# Antibody substitutions at the interface with a universal stress protein

The target was a universal stress protein from Halobacteria: MAIVAAIDDSEGAATVLEEAQTLAADLEEELHAVHVLKRSELVDVLEKDVKGQDPIENYEAQQIGESIVSRALGESTLPDPTVSVRVGDPATEITAYAEKQDARYVVIGGRQRSPTGKALFGSVTQKVIFDSPAPIVSVGLE

The starting antibody Fv, numbered sequentially along each chain, was: VH: QITLKESGPTLVKPTQTLTLTCTFSGFSIFDPFFSVSWIRQPPGKALEWLALIYATDKEVNNPSLKSRLTVTKDTSKNQVVLTMTNMDPVDTATYYCARRNLFEPFAYWGQGTLVTVSS VL: DIQMTQSPSSLSTSVGDRVTITCRASQGISNSLAWYQQKPGKAPKLLIYEASTLESGVASRFSGSGSGTDFTFTISSLQPEDVATYFCQQYGEFPSTFGQGTKLEIK

The predicted pose of the binder on its target:
């Protein structure tokens, strides 16, 4: 079983990854960091299907995702996660990856508090919460 | 405005090591989409791709030259450095650094620097 | 390595003529094919990528077509400023490789 952390290119990514590393270490589980490159980021530049059938395209997508996760890790002394980079709709790809890995927990960010103290979630986070095959750990972000 | 410029020696003796620096602006060495390639063109001949380096420091080299090539990043100076060992007169070429975007070929090139290898 | 073979090696034609240059890959590369223009003493200029997509700021008289192994570059009506060497590049597999070029002249 594995801990699956959904990592994006946001300031909150470091907090999400740090909590996921701690959880994985405490549970003695493998940590997988998944980053999803949105099809919209790629389509305007390319006129072709972005399913990654070109070997260089697949390799470069992996390098981009690994760079994003590496920035979120910073100088952490905890073991590095397995980095998985997928292309497509973030919620769909995160959910599919969690199922494939038989995830014990899916760790996500995007939970914030409004001035009235109510929890707020982004649209990707809401979809993952509804569709996840595994229990969700939602990391509070400021 | 993305720009690149090659710098280094223009004359190298056989067996010496060539060191070229690519200085660039308009994009960051810390950008996850960062990549810079080195490409050379012998006089009157086809272009030859040498190597590239990604934001992750992962290097990919042309197999025909891989034992002679090293590409590194100097993040403090926002530069990429090519090192090529055991230079030979057949390595005489114009050397370019170039940037590609994900899934695009080289849209941005430096002006090139001619490196002559002779006694 | 994927070999890129261009034809013709040189071409001399008149202003206003249609120019066609072909490039063949030794293995399938889908549409990961670019065309460049290079003038003497200058860096290459990207004209077309993904076989048929025109780079921003490039004149509409340039076009490309093809997929797999056989690719065509066309100048619909040759202009005086188009005198240059043209070459293709595959970027679908490492190492990326380039055609030998076609030298285009005006008679």
């Amino acid at each position: 079983m594995a801990i699956v952390a959904a990592i994006d290119d946001s300031e909150g990514a470091a907090t999400v990854l740090e909590e996921a590393q701690t959880l994985a270490a405490d549970l003695e589980e493998e940590l997988h960091a998944v980053h999803v490159l949105k099809r919209s980021e790629l389509v305007d530049v390319l006129e072709k299907d972005v399913k990654g059938q070109d070997p260089i395209e697949n390799y470069e997508a992996q390098q981009i995702g690994e760079s994003i996760v590496s920035r979120a890790l910073g100088e952490s002394t905890l073991p590095d996660p397995t980095v998985s980079v997928r292309v497509g709709d973030p919620a769909t790809e995160i959910t599919a990856y969690a199922e494939k890995q038989d995830a014990r927990y899916v760790v996500i960010g995007g939970r914030q508090r409004s001035p009235t103290g109510k929890a707020l979630f982004g649209s990707v986070t809401q979809k993952v919460i509804f569709d996840s095959p595994a229990p969700i750990v939602s990391v509070g972000l400021e | 405005q993305i720009t690149l410029k090659e710098s280094g020696p223009t004359l190298v003796k056989p067996t010496q090591t060539l060191t070229l620096t690519c200085t660039f602006s308009g994009f960051s060495i810390f950008d996850p989409f960062f990549s810079v390639s080195w490409i050379r063109q012998p006089p009157g001949k086809a272009l030859e791709w040498l190597a590239l380096i990604y934001a992750t420091d992962k290097e990919v080299n042309n197999p025909s030259l891989k034992s002679r090539l090293t590409v590194t990043k100097d993040t403090s100076k926002n530069q990429v450095v090519l090192t090529m060992t055991n230079m030979d007169p057949v390595d005489t070429a114009t050397y370019y650094c170039a940037r590609r975007n994900l899934f695009e070929p080289f849209a941005y090139w430096g002006q090139g620097t001619l490196v002559t290898v002779s006694s | 390595d994927i070999q890129m073979t261009q034809s013709p090696s040189s071409l001399s034609t008149s202003v206003g003529d249609r120019v066609t240059i072909t490039c063949r890959a030794s293995q399938g590369i889908s549409n990961s094919l670019a065309w460049y223009q290079q003038k003497p003493g200058k860096a290459p200029k990207l004209l077309i990528y993904e076989a048929s997509t025109l780079e921003s700021g490039v004149a509409s008289r340039f076009s490309g077509s093809g997929s797999g192994t056989d690719f065509t570059f066309t100048i619909s009506s040759l202009q005086p400023e188009d005198v240059a060497t043209y070459f293709c590049q595959q970027y679908g597999e490492f190492p990326s490789t380039f055609g030998q070029g076609t030298k285009l002249e005006i008679k």

All structures and outcomes were computed by prediction, and none was measured in an assay.

## The heavy-chain loops around target E60 and Q63

The first mutant carried heavy L102A and was predicted to outperform the starting design in binding. The leucine in CDR-H3 had rested against target E60 and I64, whereas the alanine only grazed target L46. Light G92 meanwhile gained a backbone-to-backbone hydrogen bond with target I56, suggesting that the smaller residue let the Fv settle differently. This mutant became the reference, the design on which further substitutions were made and judged.

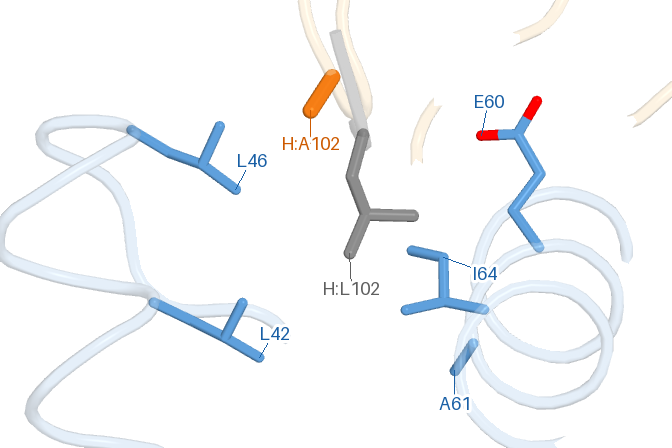
Heavy L102A is shown with the old side chain in gray, the new one in orange, and target L42, L46, E60, A61 and I64 in blue. Each close-up shows one of several predicted models, with close polar atoms joined by dashes; the discussion ignores those that don't recur across predictions.

For heavy K58G, the predicted standing was below the reference. The lysine in CDR-H2 had lain against target Q63, which glycine scarcely reached. Lost packing or a more flexible backbone may have been responsible, and a new contact between heavy F33 and target L46 did not compensate.

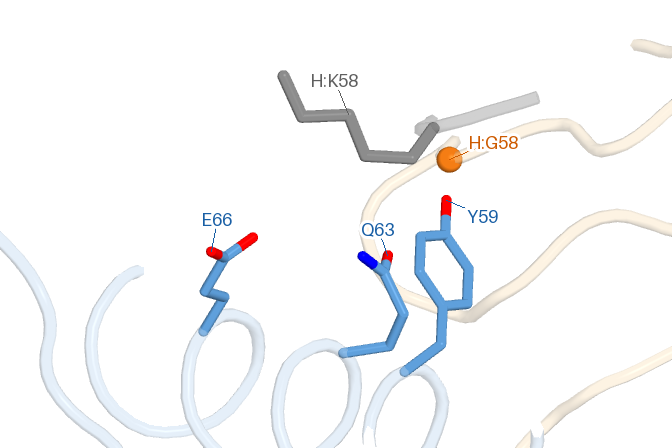
Heavy K58G is shown beside target Y59, Q63 and E66.

Carrying heavy Y54T, the binder was expected to attach far less firmly. The CDR-H2 tyrosine had packed against target Y59, E60 and Q63 and hydrogen-bonded to E60. The mutant could not be placed reliably, so its contacts were unknown, but threonine was probably too short to span this helical surface.

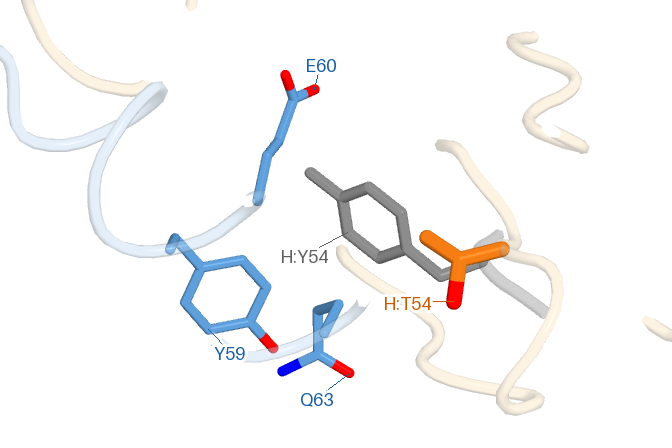
Heavy Y54T is laid onto the earlier design's pose beside target Y59, E60 and Q63.

## The light-chain loops around target D54 and I56

The mutant with light E93M matched the reference in predicted binding. The CDR-L3 glutamate had only brushed target P55 and I56. Methionine packed against target P55, but the salt bridge between light E50 and target K48 disappeared. The two changes may have offset each other, and the substitution was not retained.

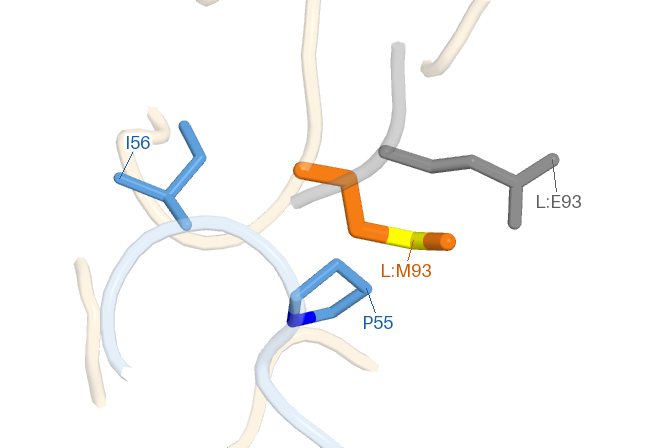
Light E93M is shown beside target P55 and I56.

With light F94R, computed binding stood far below the reference. The phenylalanine in CDR-L3 had rested on target I56 and Y59. No dependable pose emerged for the mutant, although a flexible, charged side chain was plausibly a poor replacement for an aromatic ring on this largely nonpolar patch.

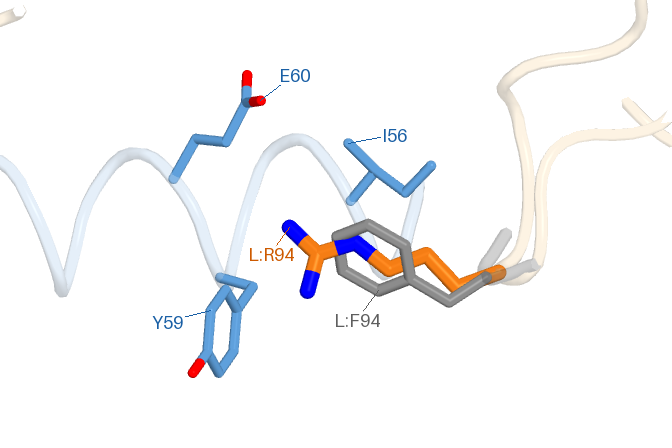
Light F94R is laid onto the earlier design's pose beside target I56, Y59 and E60.

Carrying light S30R+S96F, the binder was predicted to attach more firmly. In CDR-L1, serine had hardly reached target Q53 and D54, whereas arginine packed against and hydrogen-bonded to the former and made a salt bridge with the latter. In CDR-L3, phenylalanine met target I56 where serine had made no stable contact, although the light G92 hydrogen bond was lost. Either substitution could have supplied the gain, and both entered the reference.

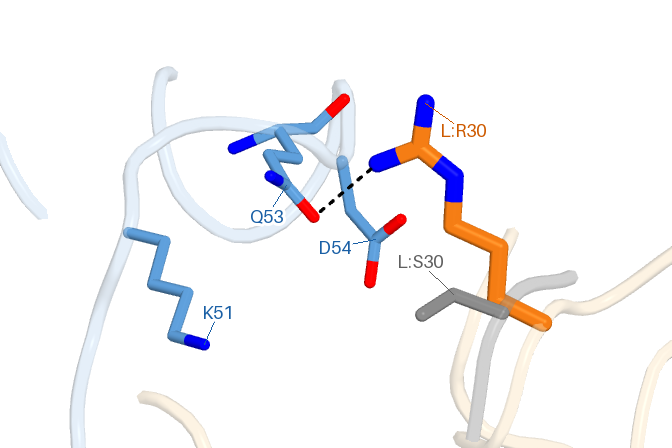
Light S30R is shown beside target K51, Q53 and D54.

## CDR-H3 and the surface around target L46

The mutant bearing heavy V60G+F103I was predicted to underperform the reference by a wide margin. Glycine gave up the valine's contact with target Y59. Heavy F103 had packed among target L46, K48, V50, E57, E60, A61 and I64, with backbone hydrogen bonds to K48 and E60, but isoleucine met only target L42. Heavy A102 also lost contacts with target E60 and I64. The disruption centred on CDR-H3, although the cost could not be divided between the substitutions.

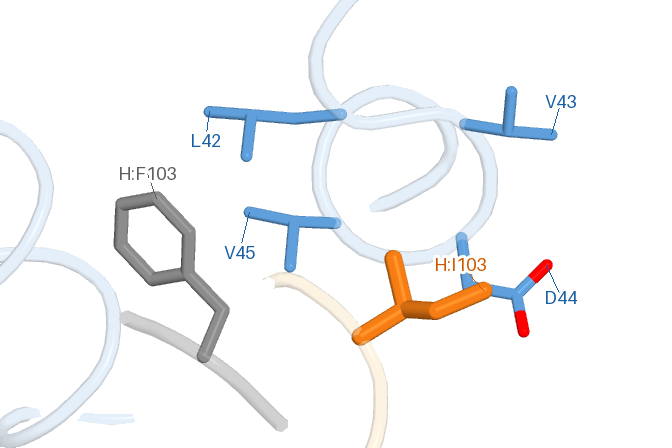
Heavy F103I is shown with the old binder laid onto the new pose, beside target L42, V43, D44 and V45.

For heavy E104L, predicted binding stood above the reference. The glutamate had touched target L46, and leucine kept that contact while also reaching target K48. A nonpolar side chain probably suited the target leucine and the lysine's aliphatic stem better. Elsewhere, heavy P32 gained target S67, heavy F33 gained target L37, and light Y49 hydrogen-bonded to the backbone of target L46. This mutant became the reference.

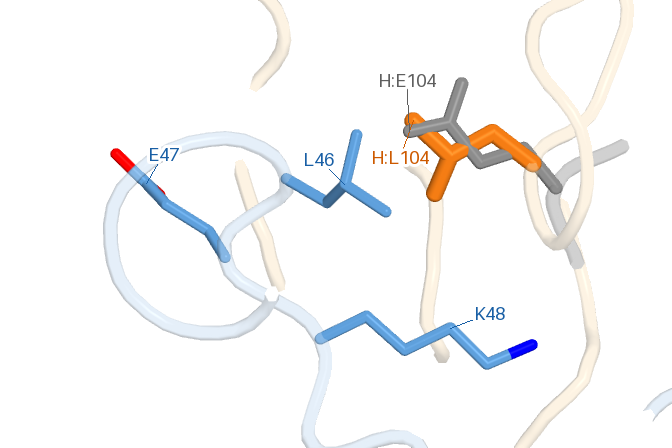
Heavy E104L is shown beside target L46, E47 and K48.

## The target helix from Y59 to R71

Carrying heavy Y54Q, the binder was expected to attach much less firmly. Glutamine only skimmed target Y59, E60 and Q63 and did not reproduce the tyrosine's hydrogen bond, while heavy P32 lost target I64, S67 and R71. Together with the threonine mutant, this suggested that a polar group was insufficient without the reach and flat surface of the ring.

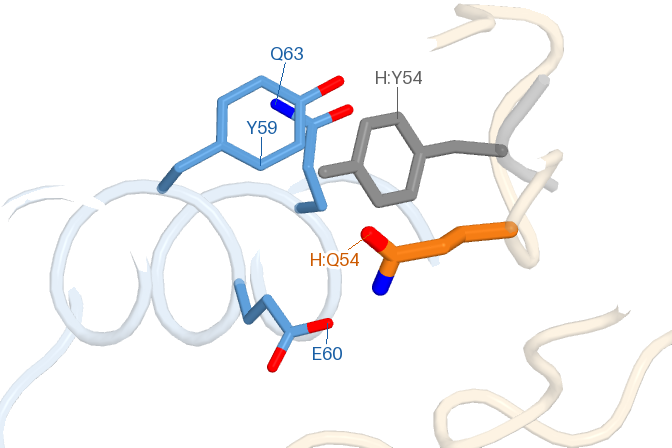
Heavy Y54Q is shown beside target Y59, E60 and Q63.

The mutant with heavy P32L underperformed the reference in modelled binding. The CDR-H1 proline had fitted against target I64, S67, I68 and R71, of which leucine retained only I68 and R71. The adjacent heavy F33 also lost target L37. Proline's compact, rigid ring may have held the loop in a shape that served both positions.

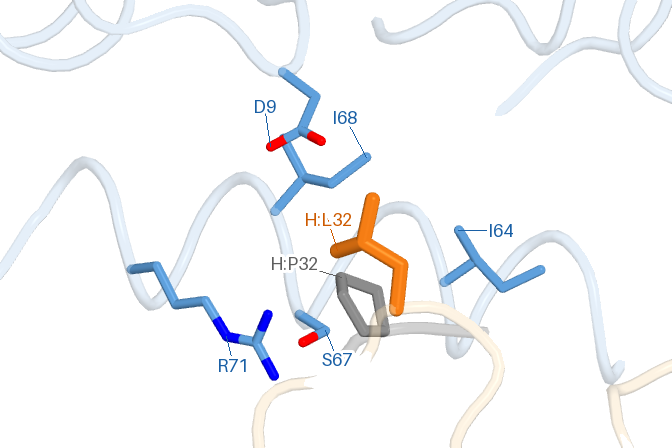
Heavy P32L is shown beside target D9, I64, S67, I68 and R71.

With heavy R100K, the predicted standing was below the reference. Both side chains formed a salt bridge from CDR-H3 to target E60, so that contact alone did not explain the result. Heavy P32 lost target S67 and R71, and heavy F33 exchanged target L37 for V45. Light S32 gained a hydrogen bond to target D54, but light E50 approached the like-charged target E57. Arginine's broader charged group may have positioned the helix more favorably.

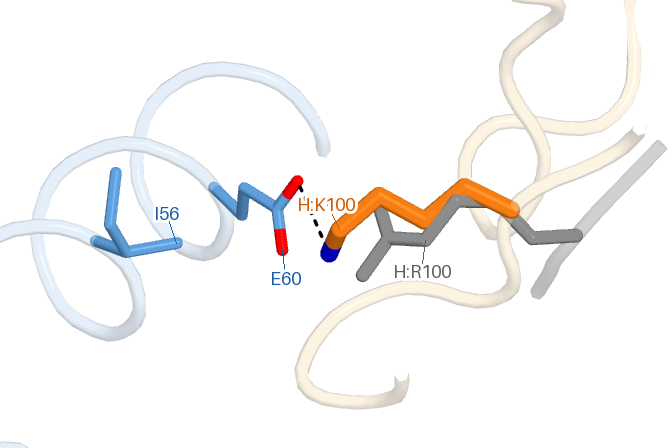
Heavy R100K is shown beside target I56 and E60.

Carrying heavy T56S, the binder was predicted to hold the target less firmly. Serine preserved the hydrogen bond from CDR-H2 to target Q63 and the contact with S67, but no longer packed against Q63 or E66. Heavy P32 and A102 also lost contacts, while light Y49 hydrogen-bonded to target E47 and light F94 reached target Y59. Threonine's methyl group thus appeared to matter alongside its hydroxyl.

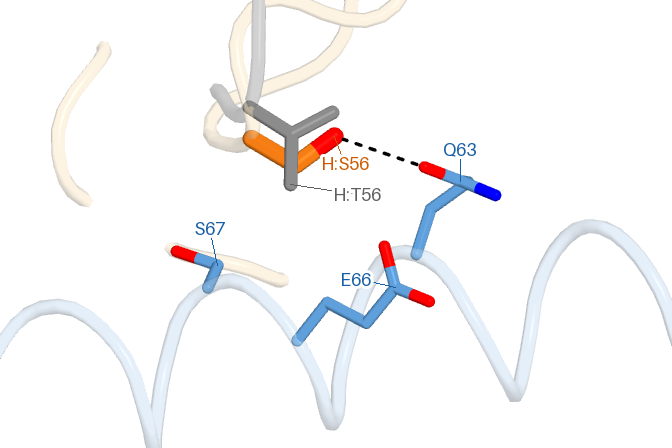
Heavy T56S is shown beside target Q63, E66 and S67.

## The surface between target K48 and I64

The mutant bearing heavy F33N + light E50D was predicted to fall far short of the reference. Phenylalanine had packed against target L37, L42 and I64, whereas asparagine merely grazed I64. In CDR-L2, aspartate kept the glutamate's packing and salt bridge with target K48, although nearby light Y49 and T53 lost their contacts with target L46 and E47. Loss of the hydrophobic ring seemed the likelier cause, but neither substitution was examined alone.

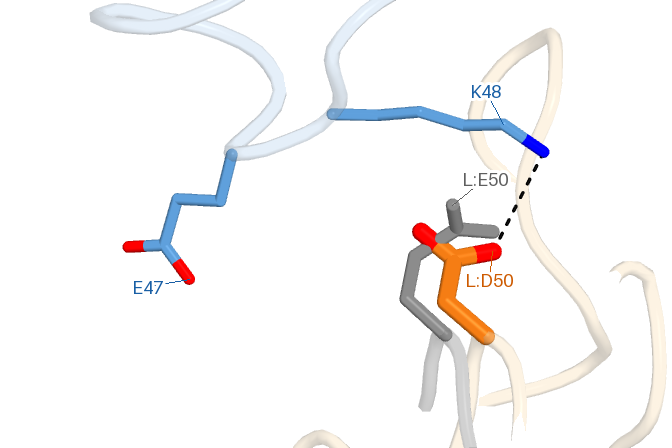
Light E50D is shown beside target E47 and K48.

For heavy F103R, computed binding stood far below the reference. The pose shifted, and the phenylalanine's extensive contacts gave way to packing against target V43 and E57 and a salt bridge with target D54. Heavy P32 and F33 also lost some of their partners. An added charge pair apparently could not replace a well-enclosed ring, consistent with the earlier mutant containing isoleucine here.

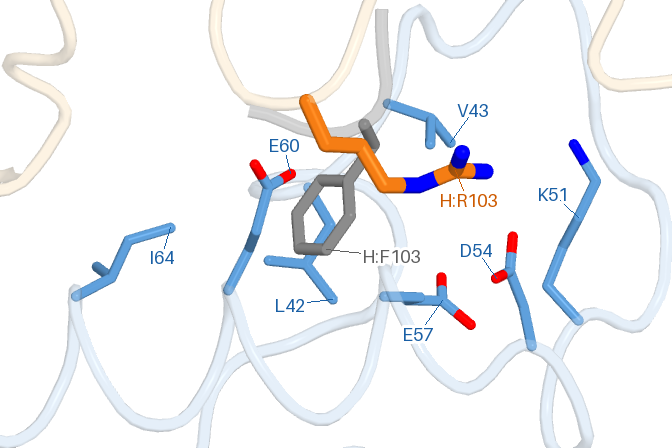
Heavy F103R is shown beside target L42, V43, K51, D54, E57, E60 and I64.

## CDR-L3 beside target I56

Carrying light F96V, the binder was expected to attach about as firmly as the reference. Valine made only slight contact with target I56, on which phenylalanine had packed, and heavy P32 lost much of its packing. However, light G92 and S32 hydrogen-bonded to target I56 and D54, respectively, and heavy F103 reached target L42. The ring therefore seemed dispensable, though the reference was left unchanged.

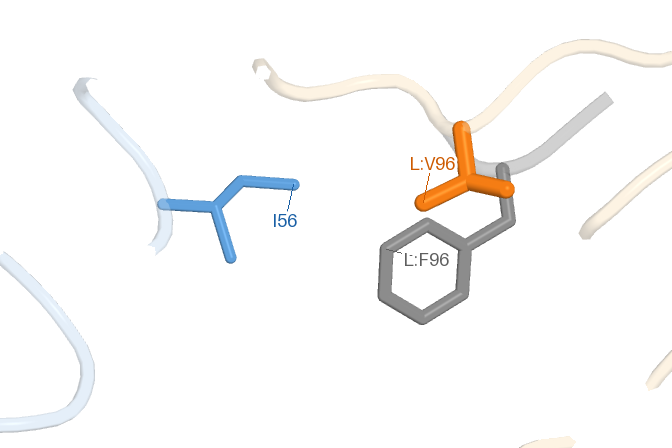
Light F96V is shown beside target I56.

The mutant with light E93Y greatly underperformed the reference in predicted binding. Tyrosine, like glutamate, only brushed target I56, so the local contacts did not explain the drop. Heavy F103 gained target L42, but heavy P32 lost target S67, heavy A102 lost target E60, and light Y49 lost its hydrogen bond. Since methionine had been tolerated in an earlier reference, the bulky ring was a more plausible cause than the removal of charge.

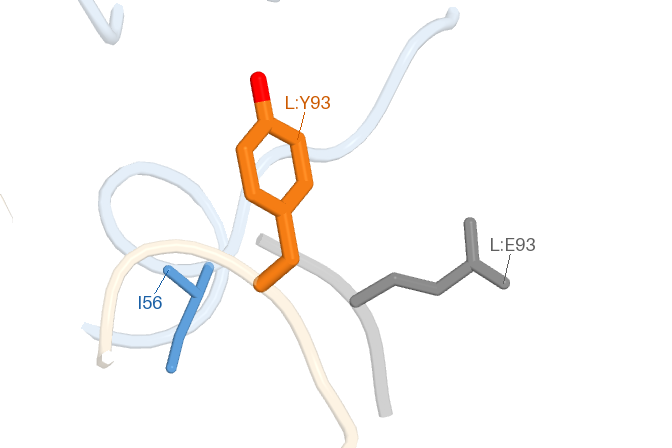
Light E93Y is shown beside target I56.

## The interface as a whole

The highest-ranked design combined heavy L102A+E104L with light S30R+S96F. It was predicted to bind far better than the starting design, and its interface was modelled with confidence.

Its sequence was: VH: QITLKESGPTLVKPTQTLTLTCTFSGFSIFDPFFSVSWIRQPPGKALEWLALIYATDKEVNNPSLKSRLTVTKDTSKNQVVLTMTNMDPVDTATYYCARRNAFLPFAYWGQGTLVTVSS VL: DIQMTQSPSSLSTSVGDRVTITCRASQGIRNSLAWYQQKPGKAPKLLIYEASTLESGVASRFSGSGSGTDFTFTISSLQPEDVATYFCQQYGEFPFTFGQGTKLEIK

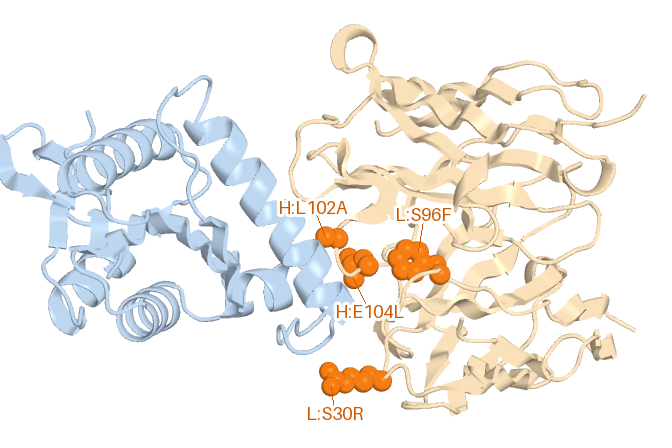
The whole final complex is shown with the target in pale blue, the binder in pale orange, and the side chains that differ from the start as orange spheres.

The predictions favored aromatic residues at the heart of the interface: heavy Y54 against target Y59, E60 and Q63, heavy F103 between target L46 and the helix bearing I64, and light F94 on target I56. Heavy F33 probably belonged with them, although it was changed only in a pair. Along the helix, they preferred a rigid proline at heavy 32, threonine at heavy 56, lysine over glycine at heavy 58, and arginine at heavy 100 opposite target E60.

In CDR-H3, modelled binding benefited from a small residue at heavy 102 and a nonpolar one at heavy 104. It also benefited from arginine at light 30, facing target D54, together with a hydrophobic residue at light 96, where valine served about as well as phenylalanine. The predictions disfavored replacing the central rings with polar or charged side chains and placing tyrosine at light 93. Even conservative substitutions at heavy 56 and 100 lowered predicted binding, so preserving a hydrogen bond or salt bridge appeared insufficient unless the surrounding packing was preserved too.